The DUF35 domain-containing protein from Actinomycetes poses a problem of mixed chemistry. Its site combines nonpolar side chains, which favor burial, with charged groups and exposed backbone, which need polar partners once water is displaced. The structures and binding effects described here are all computed, not measured, and may be mistaken.

Target sequence: MARPTEETAPEPPRIWEKTGGGAVLIGWACGQCGQRGLPRQYFGCERCGAPREDISESALAARGVLRSSASIERHAVWPVPFLMGEVELDDGPIVHSFLSAETAWEPGMRVAGDADDLSREPYLIFVLEEKPHGTHH

Starting minibinder, 74 residues: DERRQRLERFAALLAEAAESGGDLEYYMTNYSAALSYIERQLEKGRSREQIIEQAAENYGVSPDDVRRLFDEFL

Backbone model:
Amino acid sequence: MARPTEETAPEPPRIWEKTGGGAVLIGWACGQCGQRGLPRQYFGCERCGAPREDISESALAARGVLRSSASIERHAVWPVPFLMGEVELDDGPIVHSFLSAETAWEPGMRVAGDADDLSREPYLIFVLEEKPHGTHH
Amino acid sequence: DERRQRLERFAALLAEAAESGGDLEYYMTNYSAALSYIERQLEKGRSREQIIEQAAENYGVSPDDVRRLFDEFL
Repeated sequence: MARPTEETAPEPPRIWEKTGGGAVLIGWACGQCGQRGLPRQYFGCERCGAPREDISESALAARGVLRSSASIERHAVWPVPFLMGEVELDDGPIVHSFLSAETAWEPGMRVAGDADDLSREPYLIFVLEEKPHGTHH
Repeated sequence: DERRQRLERFAALLAEAAESGGDLEYYMTNYSAALSYIERQLEKGRSREQIIEQAAENYGVSPDDVRRLFDEFL
């Protein structure tokens, strides 16, 4: 086990990161049945029972479809209002995360994860997935 | 409507964890994963007690927090 050196010990791995291709969530994939999930883990496949040897770390694109959203108007700790959503990722897992306040959300909208650097620590937030072009009907 | 109430309860649970000094991203992801696991195991007919124990072990959340997920979300 490598010992940290200097004042900057390695941070624990993030559960998400921003890459050149967009935000990804760090999870797992089963080599036997293809099930994917979050967060990273090596205890085995929850779908088919494959052992830990068949589980690998997998980066799941933080892109998907909004299943539901809510405006949280009362909260003991966080400044209100803020938005949360339930997102079904294209890669399969369902996640719950913050939604940007710039969009009037409806179920079925496409969303993409991005870094929200509004506080001391950036966190994952979902925004409207950008359209590739402006085609009109 | 039911999904909106679910999100509100989920937000409340995260705030309790954050107030205790926990890592918000850790709890958000792990609680979400635990909830999804619970729902899948119920569909398979697993018992409440088996699900609570396994979810707590799998996702690193306390059994009391898993019980709250169970009681308040399901």

Each variant is made from the best binder so far, the incumbent, and compared with it. All edits are to the binder.

## Variant 1: positions 11, 35, 41

With alanine 11 to threonine, leucine 35 to aspartate and glutamine 41 to lysine, predicted affinity falls sharply. The incumbent's Ala11, in helix 1, sits against target Ile72 and Phe82, where a branched side chain may not fit. No reliable bound structure emerges, so the cause is uncertain.

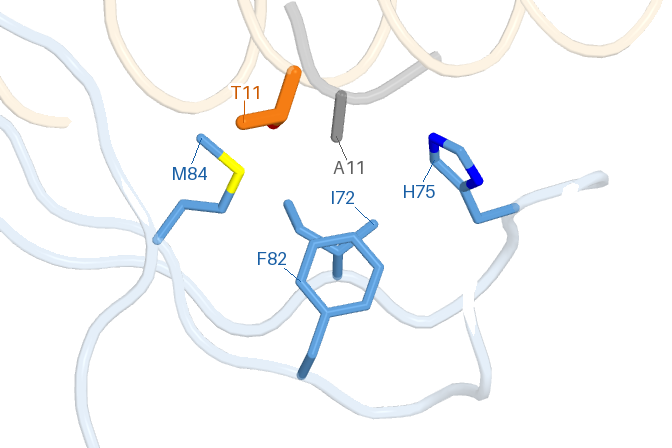
Alanine 11 to threonine beside target Ile72, His75 and Phe82, with the old side chain gray, the new one orange and target residues blue. Only one of the repeated predictions is pictured each time, with dashes for its possible hydrogen bonds; a bond that most other predictions lack is treated as absent in the text.

## Variant 2: positions 30, 58

Asparagine 30 to threonine and asparagine 58 to glutamine leave predicted affinity about level, and the incumbent stays. Binder Asn30 only grazes target Pro39, so has little to lose. In helix 3, Gln58 meets target Phe43 more loosely than asparagine does, apparently at little cost.

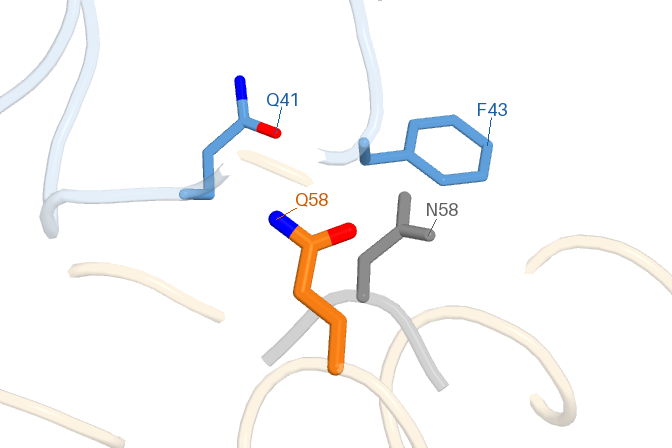
Asparagine 58 to glutamine, with target Gln41 and Phe43.

## Variant 3: positions 10, 25, 59

Changing phenylalanine 10 to serine, glutamate 25 to methionine and tyrosine 59 to histidine gives a variant predicted to bind worse. In the incumbent, Phe10 covers target Met84 and His96, while Glu25 and Tyr59 hydrogen-bond to target Trp16 and Glu46, respectively. Disturbing any of these could matter, but the variant cannot be placed with confidence.

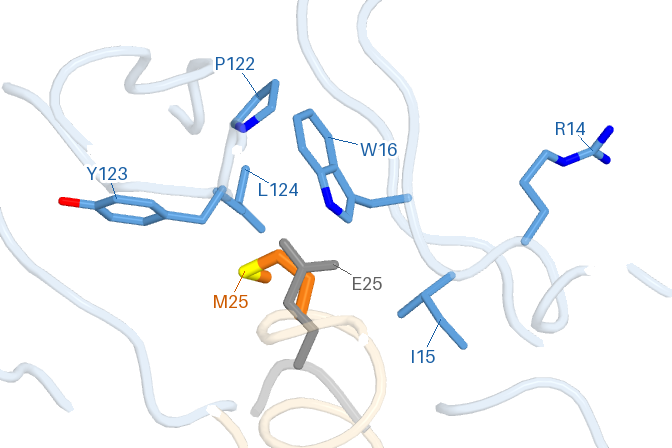
Glutamate 25 to methionine, with target Ile15, Trp16 and Tyr123.

## Variant 4: positions 24, 26, 40

After leucine 24 to isoleucine, tyrosine 26 to glutamate and arginine 40 to isoleucine, all in helix 2, predicted affinity rises sharply. Binder Ile24 still meets target Trp78, though not Phe98, and position 26 remains peripheral. Position 40 trades a salt bridge to target Glu46 for packing against Glu46 and Arg47.

Binder Glu43 now pairs with target Arg47, and binder Gln41 and Lys44 add hydrogen bonds to that loop's backbone. Removing a positive charge near the target's arginine may let the helix settle there. This becomes the incumbent.

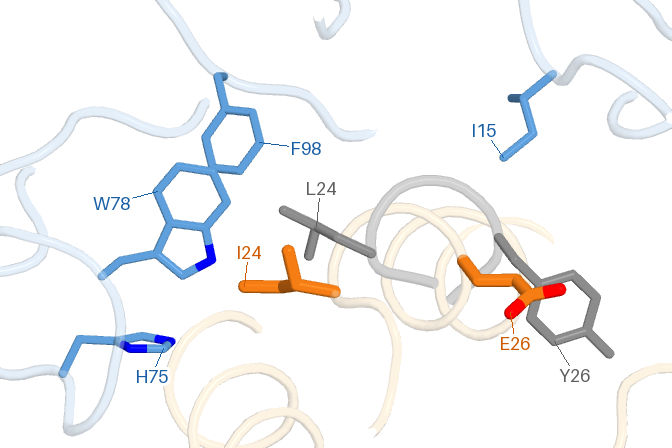
Leucine 24 to isoleucine and tyrosine 26 to glutamate, with target Ile15, Trp78 and Phe98.

## Variant 5: positions 3, 4, 59

Arginine 3 to histidine, arginine 4 to glutamate and tyrosine 59 to asparagine make predicted affinity fall. Position 3 loses its salt bridge to target Glu86, although binder Arg6 takes it up. Binder Asn59 seems too short to replace tyrosine's packing against target Phe43 and hydrogen bond to Glu46.

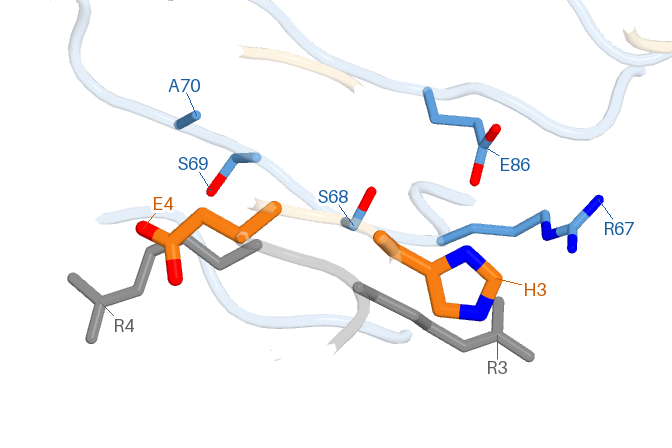
Arginine 3 to histidine and arginine 4 to glutamate, with target Ser68, Ala70 and Glu86.

## Variant 6: positions 4, 18, 24

A variant with arginine 4 to methionine, alanine 18 to aspartate and isoleucine 24 to methionine is predicted to bind worse. Both methionines find partners, target Ala70 and Trp78 respectively. Binder Asp18, however, brings a charge to the edge of that tryptophan, where shedding water may be costly.

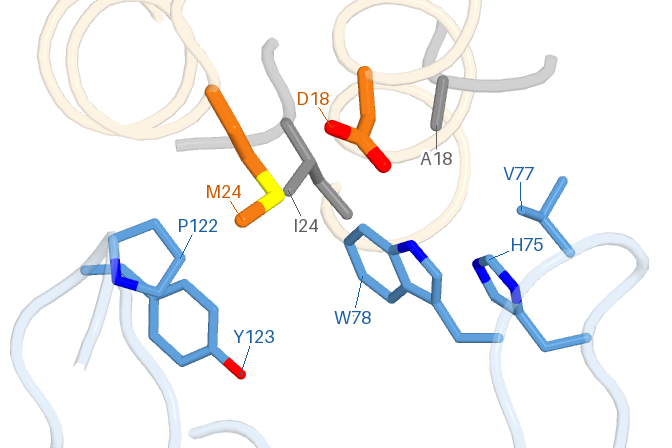
Isoleucine 24 to methionine and alanine 18 to aspartate, with target Val77 and Trp78.

## Variant 7: positions 15, 33, 43

With alanine 15 to asparagine, alanine 33 to histidine and glutamate 43 to proline, predicted affinity falls steeply. Binder Asn15 gains a hydrogen bond to the backbone of target Ala76, and His33 reaches target Pro39. Proline probably outweighs both: it removes the salt bridge to target Arg47 and may distort helix 2, where positions 40 and 41 also lose contacts.

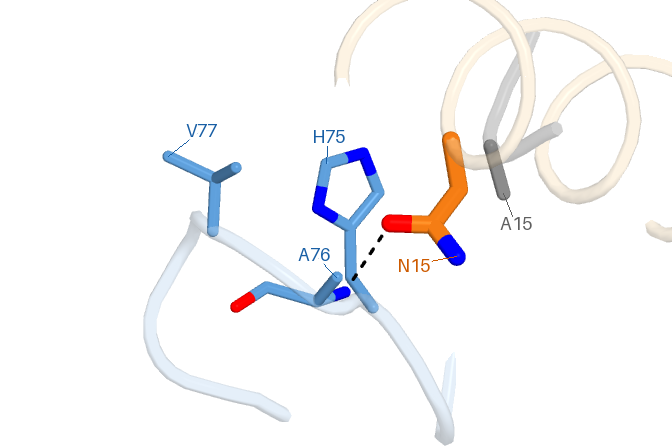
Alanine 15 to asparagine, with target His75, Ala76 and Val77.

## Variant 8: positions 29, 44, 59

Threonine 29 to leucine, lysine 44 to tyrosine and tyrosine 59 to asparagine yield a design predicted to bind far worse. Position 29 shifts from target Pro39 toward Trp16 and Leu124. Binder Tyr44 hydrogen-bonds to target Gln35 instead of the backbone of Glu46 and Arg47, binder Asn59 disengages, and binder Glu43 loses its salt bridge. A loosened hold on that loop is the likely cost.

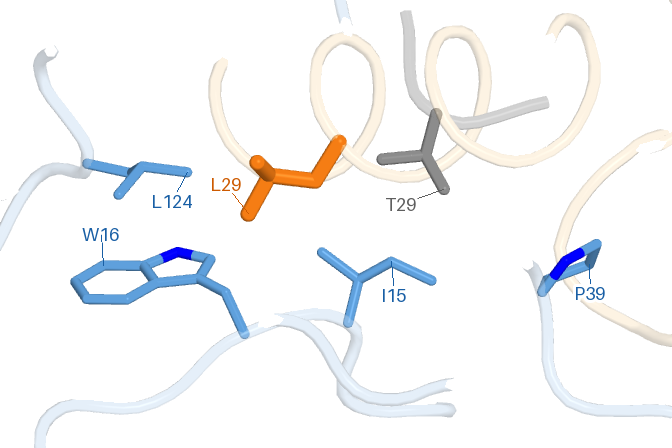
Threonine 29 to leucine, with target Ile15, Trp16, Pro39 and Leu124.

## Variant 9: positions 7, 10, 43

Following leucine 7 to phenylalanine, phenylalanine 10 to tyrosine and glutamate 43 to valine, predicted affinity falls. Binder Phe7 touches more of the target's strands, and Tyr10 hydrogen-bonds to target His96 but leaves Met84. The added contact may reflect crowding, and valine cannot keep the salt bridge to target Arg47.

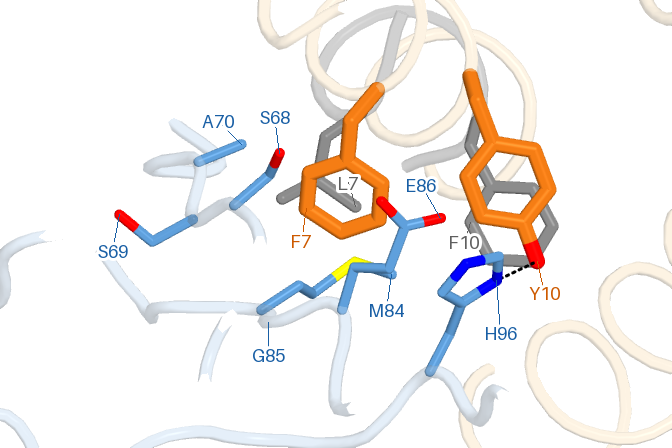
Leucine 7 to phenylalanine and phenylalanine 10 to tyrosine, with target Met84, Gly85 and His96.

## Variant 10: positions 4, 40

With arginine 4 to tryptophan and isoleucine 40 to glutamine, the design is predicted to bind worse. Binder Trp4 rests on target Ala70, but Gln40 only skims target Glu46 and Arg47, and binder Glu43 loses its salt bridge. This suggests that isoleucine's packing supports the neighboring charge pair.

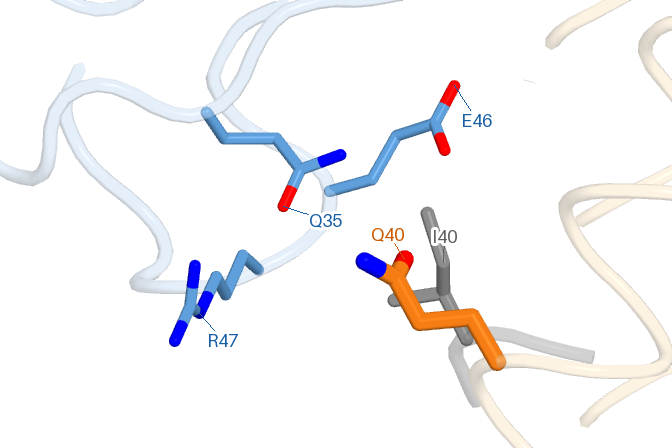
Isoleucine 40 to glutamine, with target Gln35, Glu46 and Arg47.

## Variant 11: positions 8, 15, 32

The edits are glutamate 8 to leucine, alanine 15 to glycine and serine 32 to threonine, and predicted affinity rises. Binder Leu8 settles against target Ala70, while Gly15 eases off target His75. Binder Thr32 keeps a hydrogen bond to the side chain of target His96, loses the one to its backbone, and gains contact with Val95. Extra nonpolar packing may explain the gain, and all three edits carry forward.

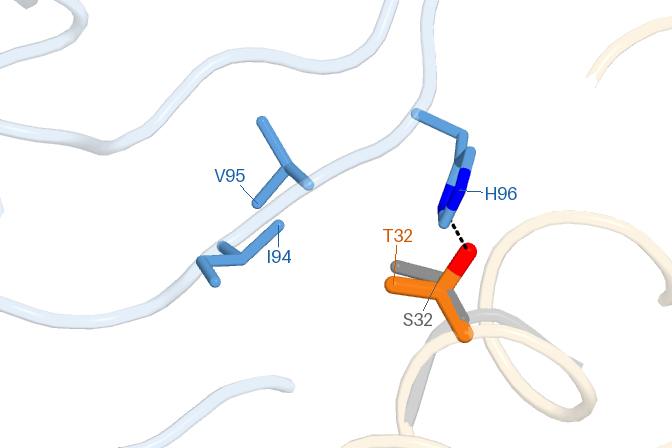
Serine 32 to threonine, with target Ile94, Val95 and His96.

## Variant 12: positions 3, 4, 32

Arginine 3 to phenylalanine, arginine 4 to leucine and threonine 32 to isoleucine bring a large fall in predicted affinity. Isoleucine lacks the hydroxyl that binder Thr32 offers target His96, and helix 1 loses two charges near target Ser68. With no dependable pose, either explanation is tentative.

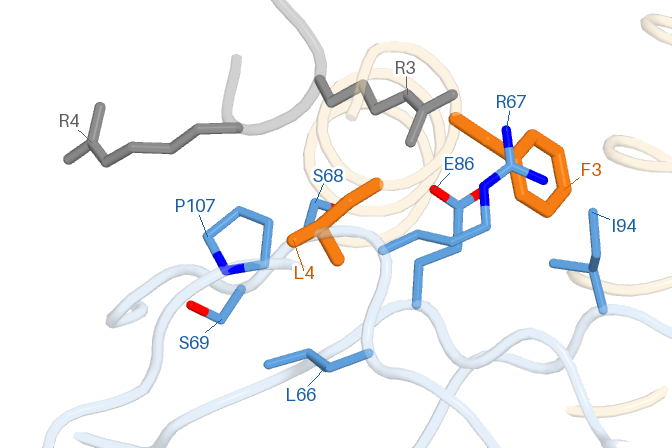
Arginine 3 to phenylalanine and arginine 4 to leucine, laid onto the incumbent's pose beside target Arg67, Ser68 and Glu86.

## Variant 13: positions 3, 58

Given arginine 3 to aspartate and asparagine 58 to glutamate, the variant is predicted to bind far worse. Position 3 escapes the like charge of target Arg67 only to meet another in Glu86, and binder Glu58 largely leaves target Phe43. Repulsion and lost packing could both contribute.

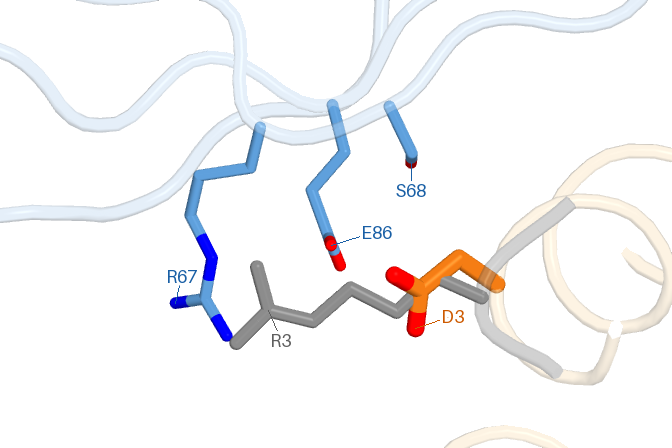
Arginine 3 to aspartate, with target Arg67, Ser68 and Glu86.

## Variant 14: positions 8, 29, 40

With leucine 8 to histidine, threonine 29 to methionine and isoleucine 40 to glutamine, predicted affinity falls. Position 8 moves from target Ala70 to Ile72, and binder Met29 adds contacts with target Leu38 and Val95. Binder Gln40 again slips from target Glu46 and Arg47, possibly masking a benefit from methionine.

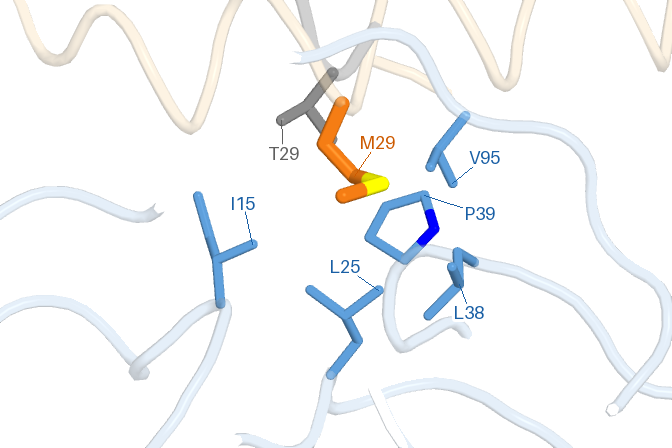
Threonine 29 to methionine, with target Ile15, Leu38, Pro39 and Val95.

## Variant 15: positions 19, 25, 29

Glutamate 19 to lysine, glutamate 25 to aspartate and threonine 29 to methionine give a variant predicted to bind better. Position 19 shifts from target Ala76 to Val77. The shorter Asp25 keeps the hydrogen bond to target Trp16 and adds one to the backbone of Leu124.

Binder Met29, this time with Ile40 intact, lies among target Ile15, Leu25, Leu38, Pro39 and Val95. A flexible nonpolar chain plausibly suits that patch, though its share of the gain is not isolated. This becomes the incumbent.

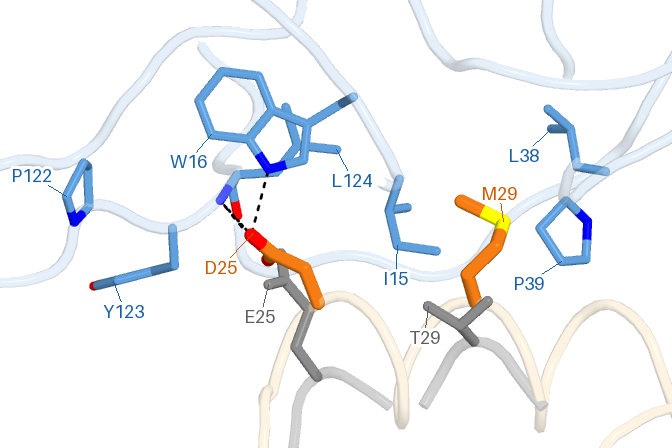
Glutamate 25 to aspartate and threonine 29 to methionine, with target Trp16, Leu38 and Leu124.

## Variant 16: positions 7, 14, 24

After leucine 7 to isoleucine, leucine 14 to tyrosine and isoleucine 24 to leucine, predicted affinity falls sharply. Positions 7 and 24 keep their partners. Binder Tyr14 leaves target Trp78 for Met84 and His96, perhaps displacing binder Phe10, which loses contact with that methionine.

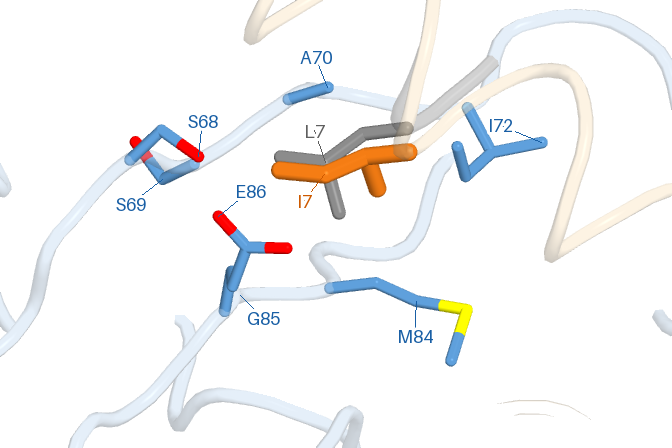
Leucine 7 to isoleucine, with target Ser68, Ala70, Met84 and Gly85.

## Variant 17: positions 7, 12

Pairing leucine 7 to isoleucine with alanine 12 to valine gives a design predicted to bind far worse. Neither position changes partners, so their contacts do not explain it, though binder Asp25 loses its bond to target Leu124. Ile7 is shared with the previous variant, suggesting that branching near the backbone fits poorly here.

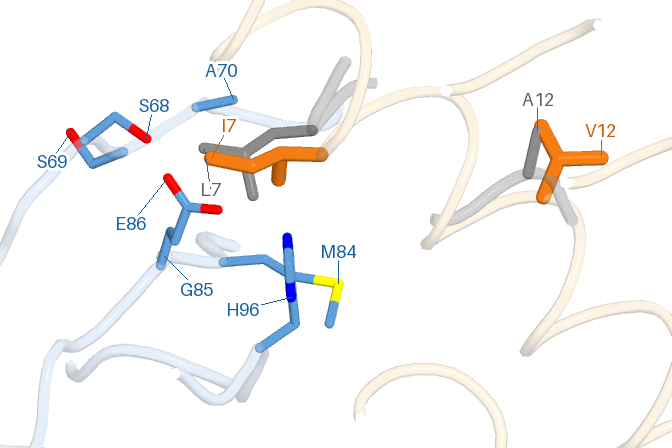
Leucine 7 to isoleucine and alanine 12 to valine, with target Ser68, Ala70 and Gly85.

## Variant 18: positions 53, 65

With glutamate 53 to arginine and aspartate 65 to isoleucine, predicted affinity rises, and both edits are kept. These positions, in helices 3 and 4, make no lasting target contact before or after. Elsewhere, binder Ala18 gains target Val77 and Trp78, and binder Leu14 gains target Met84, while other contacts lapse. The effect is presumably indirect.

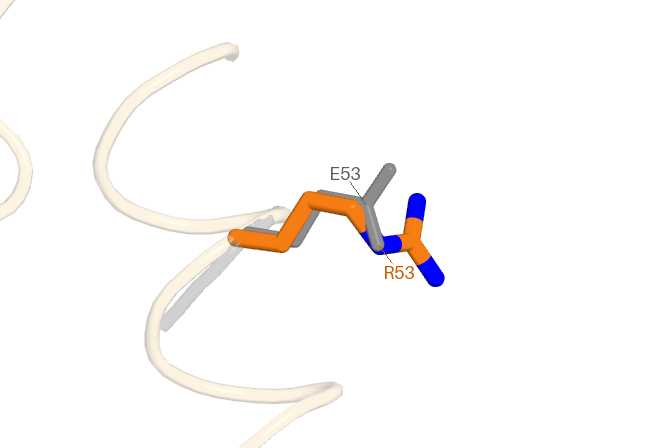
Glutamate 53 to arginine, with no target residue near enough to draw.

## What the target asks of a binder

Variant 18 is the best design overall and is predicted to bind far better than the start. It carries the edits of variants 4, 11, 15 and 18.

Final sequence: DERRQRLLRFAALLGEAAKSGGDIDEYMMNYTAALSYIEIQLEKGRSREQIIRQAAENYGVSPDIVRRLFDEFL

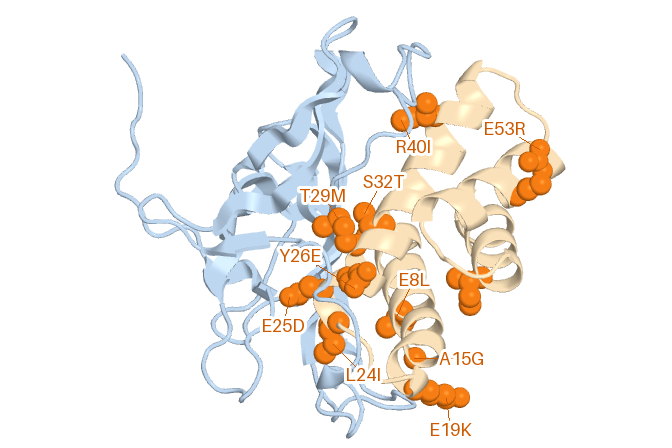
The final complex, with the target pale blue, the binder pale orange and side chains that differ from the start as orange spheres.

Because edits come in groups, preferences at single positions are inferences. In helix 1, the predictions favor nonpolar side chains of matched size: Leu7 and Phe10 on the target's strands around Met84, a small Ala11 by target Ile72, and Leu14 and Ala18 against target Trp78.

In helix 2, they favor Ile24 on the same tryptophan, a short hydrogen-bond acceptor at 25 for target Trp16 and Leu124, methionine at 29 for the nonpolar patch, and a small hydroxyl-bearing residue at 32 for target His96. The target's loop from Phe43 to Arg47 calls for a mixture from the binder: packing from Ile40, a negative charge from Glu43, hydrogen-bond donors at 41 and 44, and the ring and hydroxyl of Tyr59.

The predictions disfavor variants that replace binder Arg3 or Tyr59, put isoleucine or phenylalanine at 7, aspartate at 18 or glutamine at 40, or remove the hydroxyl at 32 or the charge at 43.